The binder covered a mostly helical surface of adenosylcobinamide kinase from Bacillota, where two helices and a short strand present hydrophobic side chains among charged ones. It was a 75-residue minibinder that met this surface mainly through its second and fourth helices.

Target sequence: MVLIIGGAYQGKTEAALEIAGKEPDRVMNRVHEWIRGRMEAGADQDEIRDELFAIAEHRKDMIFVADEIGCGIVPVDAFERKYRETAGRILCDLAKQADEVYRVVAGIPGKIKG

Starting binder sequence: SPRVERELAQFRALSPEQRRRARSFARTFLKAQGIDAPSADDDSEESNRRLLRQLDPFGLGPVILAYYASAAARN

This is the structural model for those sequences.
């Protein structure tokens, strides 16, 4: 599968759709928000990782899109700090499994793996 | 859709707890994609059918069914 990362509003979705071509359903957008929602629903890091990897194993042509988490001011809120750690660890694990990884900066995709 | 109705039958065969976990996953996924989804607490057949229909373009119905059936077996 493919992983696309970068800061918010950097053109990651557009890059993903270009790779997907006529198959836009290959794109799972906003994976970082999905991770947050799963944590808010009480799932822990291992459960979220297992769920995400079940998707990746079943749909090997998936293109995952996520914001890089951890830039900027460290949150005071304990949940937000745990979210940063959890999202970061899961996205690192996803990148290790990915065939290709792209980082998009200012609308320009750069391949950093594959 | 015949695929959605097959998945609904498989979803019905899950335990109430397996269905709740599957609905929670699915709702969270759809919301992240900007799609309004039924409440995870709504286990009505119409609600579950809508949820599976909303997942169908993403091909995630089979994934969720297989994962949550096997997750119960792991515990």
């Amino acid at each position: 599968m493919v992983l696309i990362i970068g800061g918010a509003y950097q053109g990651k979705t557009e890059a993903a759709l270009e790779i997907a071509g006529k198959e836009p359903d290959r794109v799972m957008n906003r994976v970082h928000e999905w991770i947050r929602g799963r944590m808010e629903a009480g799932a822990d890091q291992d459960e979220i990782r297992d769920e995400l990897f079940a998707i990746a194993e079943h749909r090997k042509d998936m293109i995952f899109v996520a914001d890089e988490i951890g830039c900027g001011i460290v949150p005071v809120d304990a949940f937000e700090r745990k979210y940063r750690e959890t999202a970061g660890r899961i996205l690192c694990d996803l990148a290790k499994q990915a065939d290709e990884v792209y980082r998009v900066v200012a609308g320009i995709p750069g391949k950093i793996k594959g | 859709s015949p695929r959605v109705e097959r998945e609904l039958a498989q979803f019905r065969a899950l335990s109430p707890e397996q269905r709740r976990r599957a609905r929670s996953f699915a709702r969270t996924f759809l919301k992240a994609q900007g799609i309004d989804a039924p409440s995870a607490d709504d286990d009505s057949e119409e609600s579950n059918r809508r949820l599976l229909r909303q997942l169908d373009p993403f091909g995630l119905g089979p994934v969720i069914l297989a994962y949550y059936a096997s997750a119960a077996a792991r515990n």

All structures and effects described here were computed, and none was measured in an experiment. Each variant was compared with the parent sequence, meaning the best design up to that point.

The first variant combined F25L and R74H. Binder F25, in helix 2, lay against target W34, E51 and I55, whereas R74, in helix 4, only grazed target D50. The pair was predicted to destabilize the complex. No reliable binding pose emerged, and this variant alone could not show which mutation was responsible.

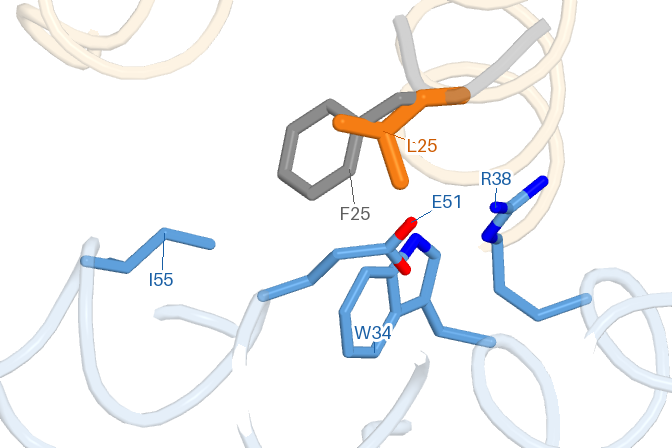
F25L beside target W34, R38, E51 and I55, with the old side chain in gray, the new one in orange and target residues in blue. The close-ups each come from a single predicted structure, whose polar contacts are dashed; a bond that most other predictions lack is treated as absent in the text.

F25L was then tested alone, changing only the ring that rested on target W34, E51 and I55. Destabilization was again predicted, and the binder's placement was uncertain. Leucine is hydrophobic but smaller and not aromatic, so it probably filled the space between W34 and I55 less well.

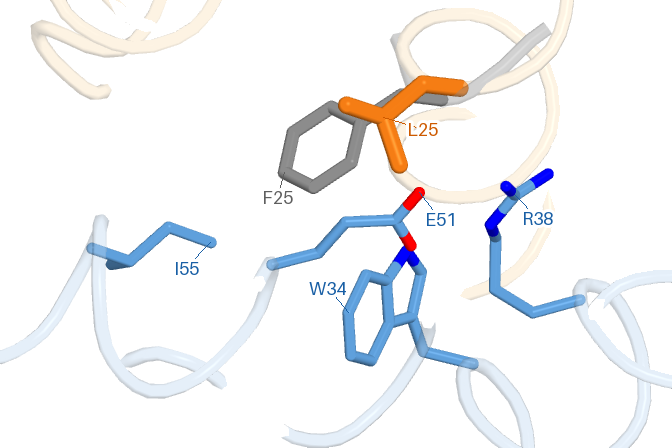
F25L with target W34, R38, E51 and I55.

N75Q lengthened the binder's C-terminal residue, which had no consistent contact with the target. Predicted stability was essentially unchanged. The glutamine found no lasting partner either, as expected for a position outside the interface.

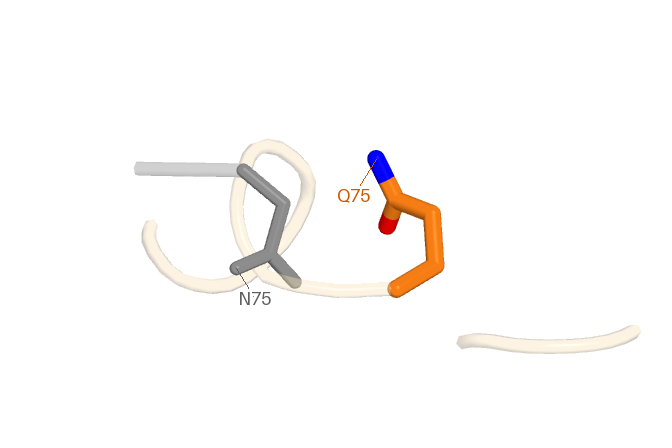
N75Q, with the old binder superimposed on the new pose and no target residue near enough to draw.

F58M and L60K were introduced together. Binder F58, in helix 3, formed a backbone hydrogen bond with target R59, and L60, in helix 4, leaned on target I55. This variant was predicted to destabilize the complex and could not be placed with confidence. A charge beside I55 may have been costly, although loss of the ring at position 58 could also have contributed.

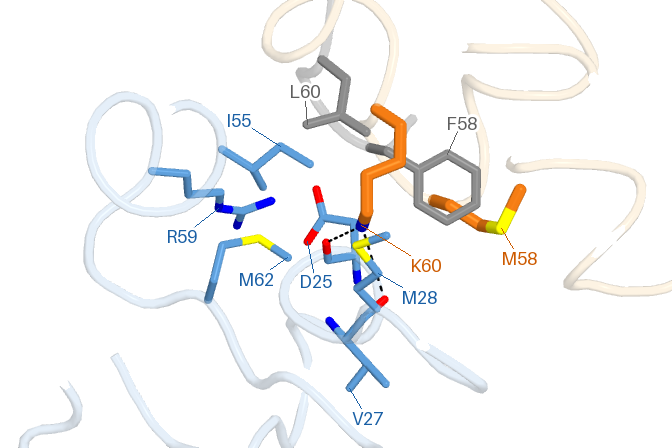
L60K and F58M near target D25, V27, M28, I55, R59 and M62.

T28A and A32I changed neighboring turns of binder helix 2. T28 sat against target W34, G37 and R38, while A32 touched W34 and made a backbone hydrogen bond to target R30. A less stable complex was predicted, with no well-defined pose. The branched isoleucine might have crowded W34, but the two mutations were not separated here.

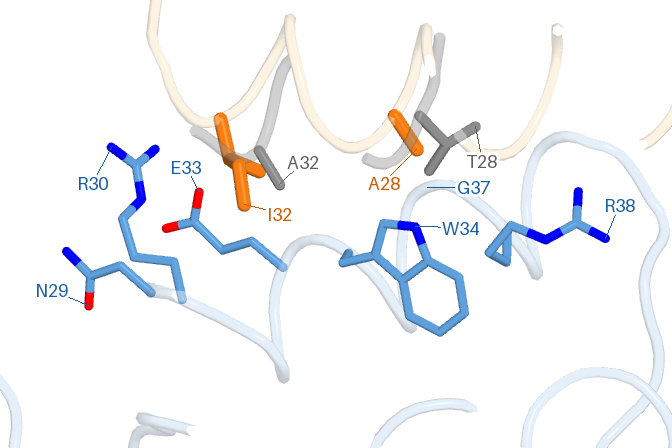
A32I and T28A among target N29, R30, E33, W34, G37 and R38.

P62L and R74K altered two peripheral residues of binder helix 4, which only brushed target H58 and D50, respectively. Together they were predicted to destabilize the complex strongly, and the pose became unreliable. Such marginal contacts did not explain the size of the effect. One possibility is that the proline helped shape the start of the helix.

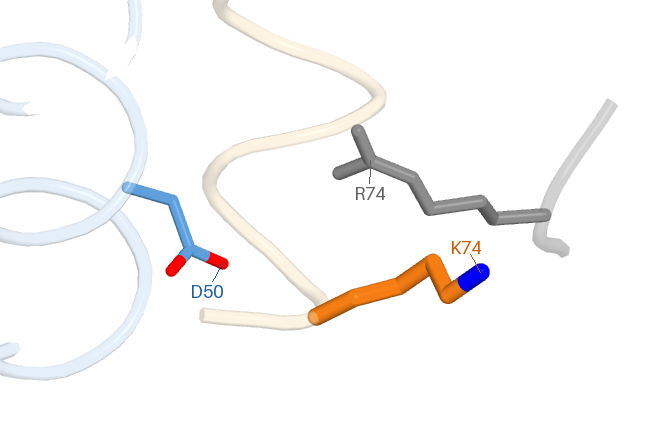
R74K near target D50, with the variant overlaid on the earlier design's pose.

F29S replaced a helix 2 ring that contacted target M28 with a small polar side chain. The mutation was predicted to leave stability about where it was. The serine lost the M28 contact but formed a hydrogen bond with target W34, which may have compensated. The parent sequence was retained.

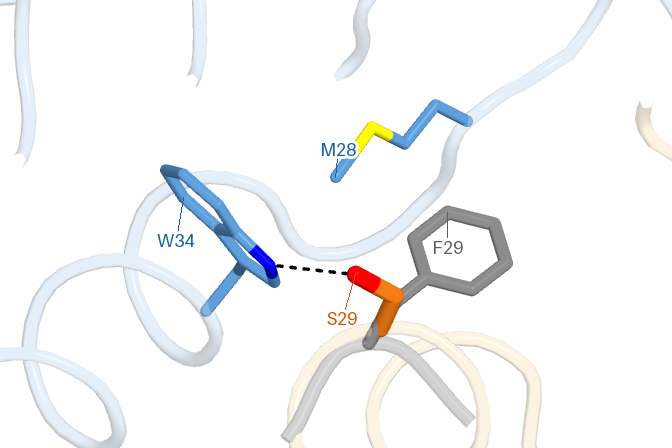
F29S with target M28 and W34.

L60D put an acidic group in place of the binder leucine that rested on target I55. The complex was predicted to be destabilized, and no dependable pose was obtained. Aspartate is short and costly to strip of water, making it a poor partner for isoleucine. Both charges tried at position 60 thus accompanied a predicted loss, though only this one was tested alone.

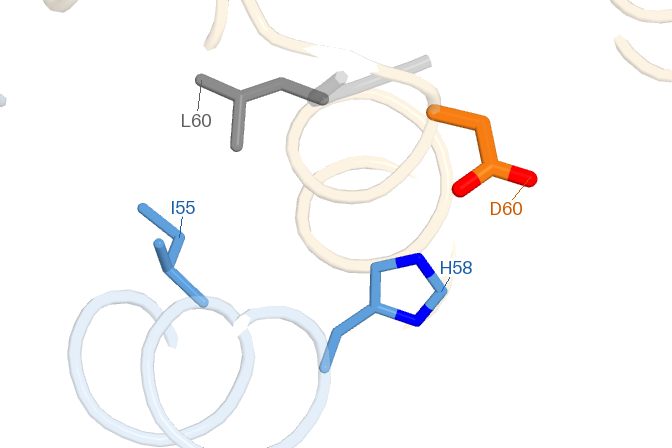
L60D near target I55 and H58, with the variant overlaid on the earlier design's pose.

P57N changed a helix 3 proline that lay just within reach of target D25. Its predicted effect was neutral. The asparagine remained equally marginal to D25, and the backbone hydrogen bond between binder A32 and target R30 disappeared, suggesting that this bond contributed little. The mutation was not kept.

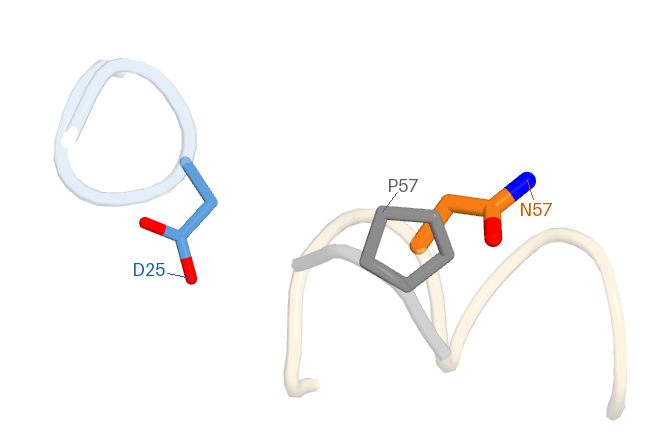
P57N beside target D25.

The next variant paired Q33E with Y67W. Binder Q33, in helix 2, touched target N29 and hydrogen-bonded to its backbone, while Y67, in helix 4, lay across target D50, E51 and A54. A large destabilization was predicted, leaving the binding arrangement unresolved. Glutamate lacks the amide donor of glutamine, and tryptophan may have been too bulky for its site. Either change could have been responsible.

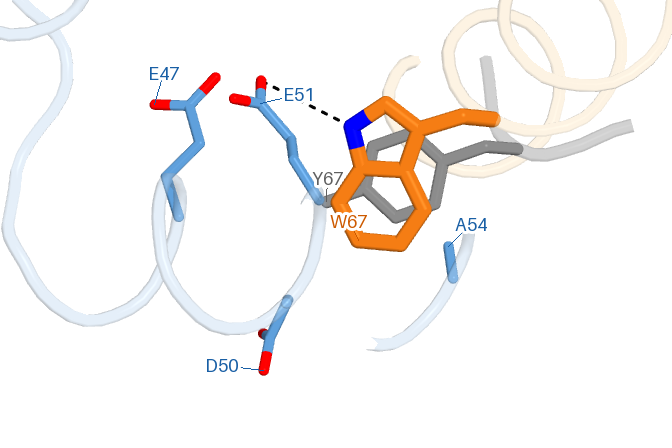
Y67W with target E47, D50, E51 and A54.

T28W and F29A shifted bulk along binder helix 2, enlarging the residue that faced target W34, G37 and R38 and shrinking the one on target M28. This combination was predicted to destabilize the complex markedly, and it gave no trustworthy pose. Because position 29 had tolerated serine, the tryptophan was the likelier cause, plausibly colliding with the target helix at G37.

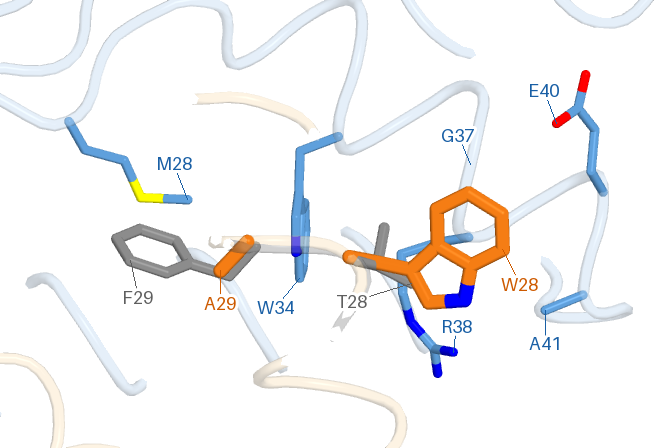
T28W and F29A with target M28, W34, G37, R38, E40 and A41.

F25L was next combined with K31G, also in helix 2. Binder F25 contacted target W34, E51 and I55, whereas K31 scarcely reached target R30. The prediction was a less stable complex, again without a settled pose. F25L had been enough to produce this outcome alone, so any cost of placing a flexible glycine in the helix could not be distinguished.

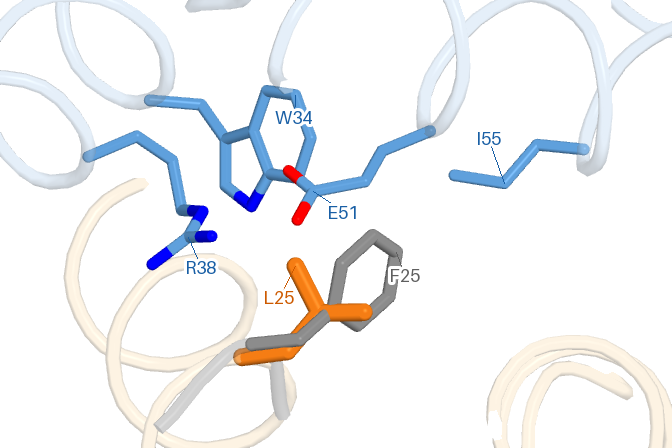
F25L against target W34, R38, E51 and I55.

Y67H and A71R changed successive turns of binder helix 4. Y67 covered target D50, E51 and A54, and A71 had no regular partner. The pair was predicted to stabilize the complex and became the new parent sequence. H67 stayed against D50 and E51, while R71 formed a salt bridge with D50. A long cationic side chain suits this acidic patch and offered a likely explanation, although neither mutation was tested alone.

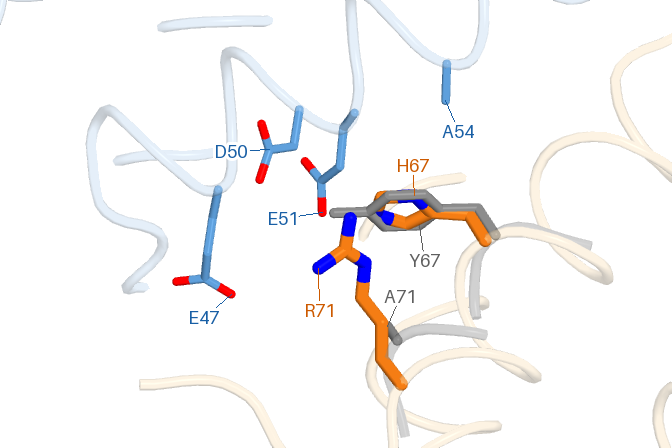
Y67H and A71R facing target E47, D50, E51 and A54.

On this background, F58W enlarged the binder residue whose recognized contact was a backbone hydrogen bond with target R59. Stabilization was predicted, and the mutation joined the parent sequence. The tryptophan preserved that bond, rested against target D25 and added a hydrogen bond to the backbone of target V27. Its larger ring and indole NH, a donor that phenylalanine lacks, probably accounted for the gain.

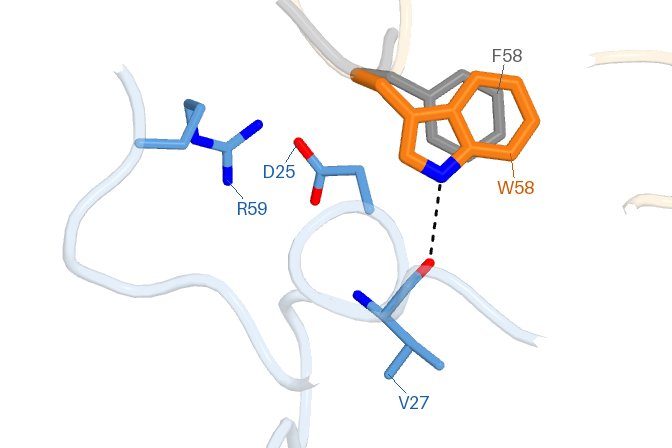
F58W with target D25, V27 and R59.

R71K exchanged the binder arginine that paired with target D50 for another basic residue. No appreciable change in stability was predicted. Lysine maintained the salt bridge, suggesting that positive charge and reach mattered more than the particular end group. Arginine remained in the parent sequence.

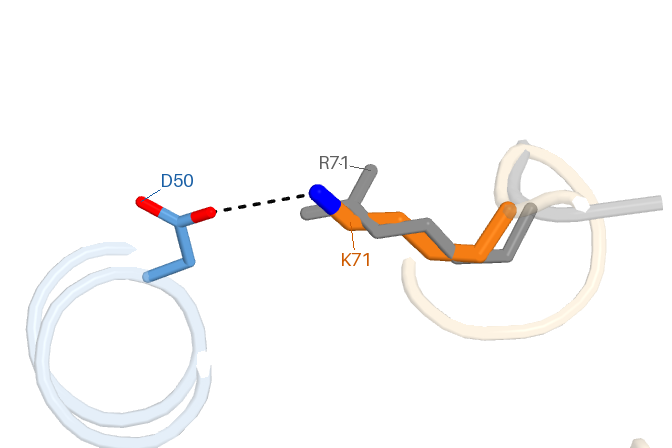
R71K beside target D50.

T28A was tested alone in the current parent sequence, trimming the threonine that faced target W34, G37 and R38. It was predicted to stabilize the complex and was carried forward. Alanine kept all three contacts, and binder F25 gained a backbone hydrogen bond with W34. The smaller, helix-favoring residue may have let the two helices fit more closely. This cast suspicion on A32I in the earlier double mutant, although the parent sequence had changed in between.

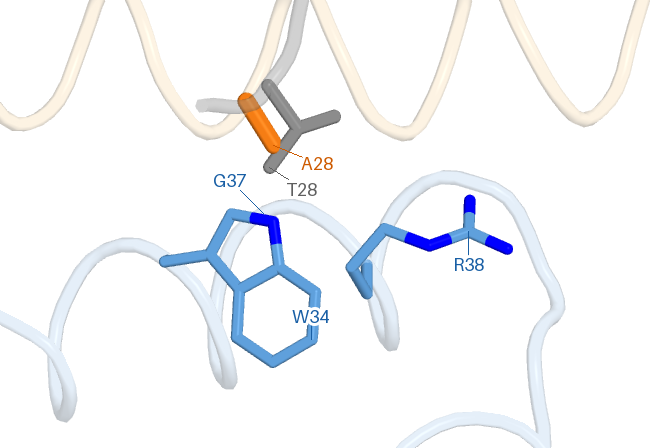
T28A against target W34, G37 and R38.

The best design overall carried T28A, F58W, Y67H and A71R. Its complex was predicted to be far more stable than the starting one, and its interface was modelled with confidence.

Final binder sequence: SPRVERELAQFRALSPEQRRRARSFARAFLKAQGIDAPSADDDSEESNRRLLRQLDPWGLGPVILAHYASRAARN

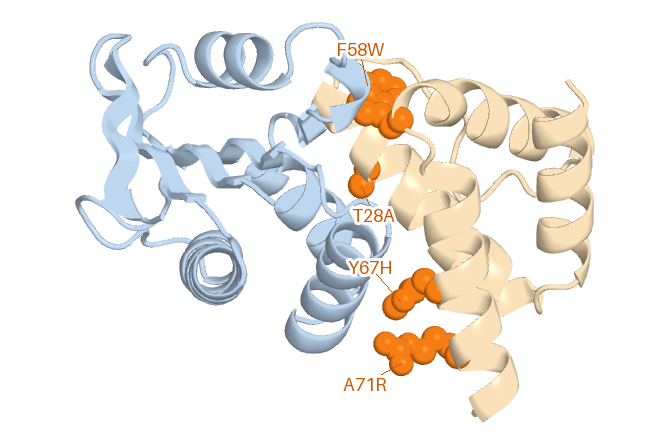
The final complex, with the target in pale blue, the binder in pale orange and side chains that differ from the start as orange spheres.

Overall, the predictions favored a hydrophobic center over target W34 and I55, with phenylalanine at binder position 25, leucine at 60 and a small alanine at 28, opposite target G37. At the edges they favored tryptophan at binder position 58, donating a hydrogen bond to the target V27 backbone, and arginine or lysine at 71, pairing with target D50, alongside histidine at 67. Binder R21, S24, Q33, V63 and Y68 kept their contacts with target E47, R38, N29, I55 and E51, respectively, but were not tested individually. Binder positions 29, 57 and 75 tolerated the single mutations tried. The predictions argued against leucine at binder position 25 and aspartate at 60. Less certainly, because the evidence came from paired mutations, they also disfavored lysine at 60, added bulk at 28, 32 or 67, glutamate at 33 and replacement of P62.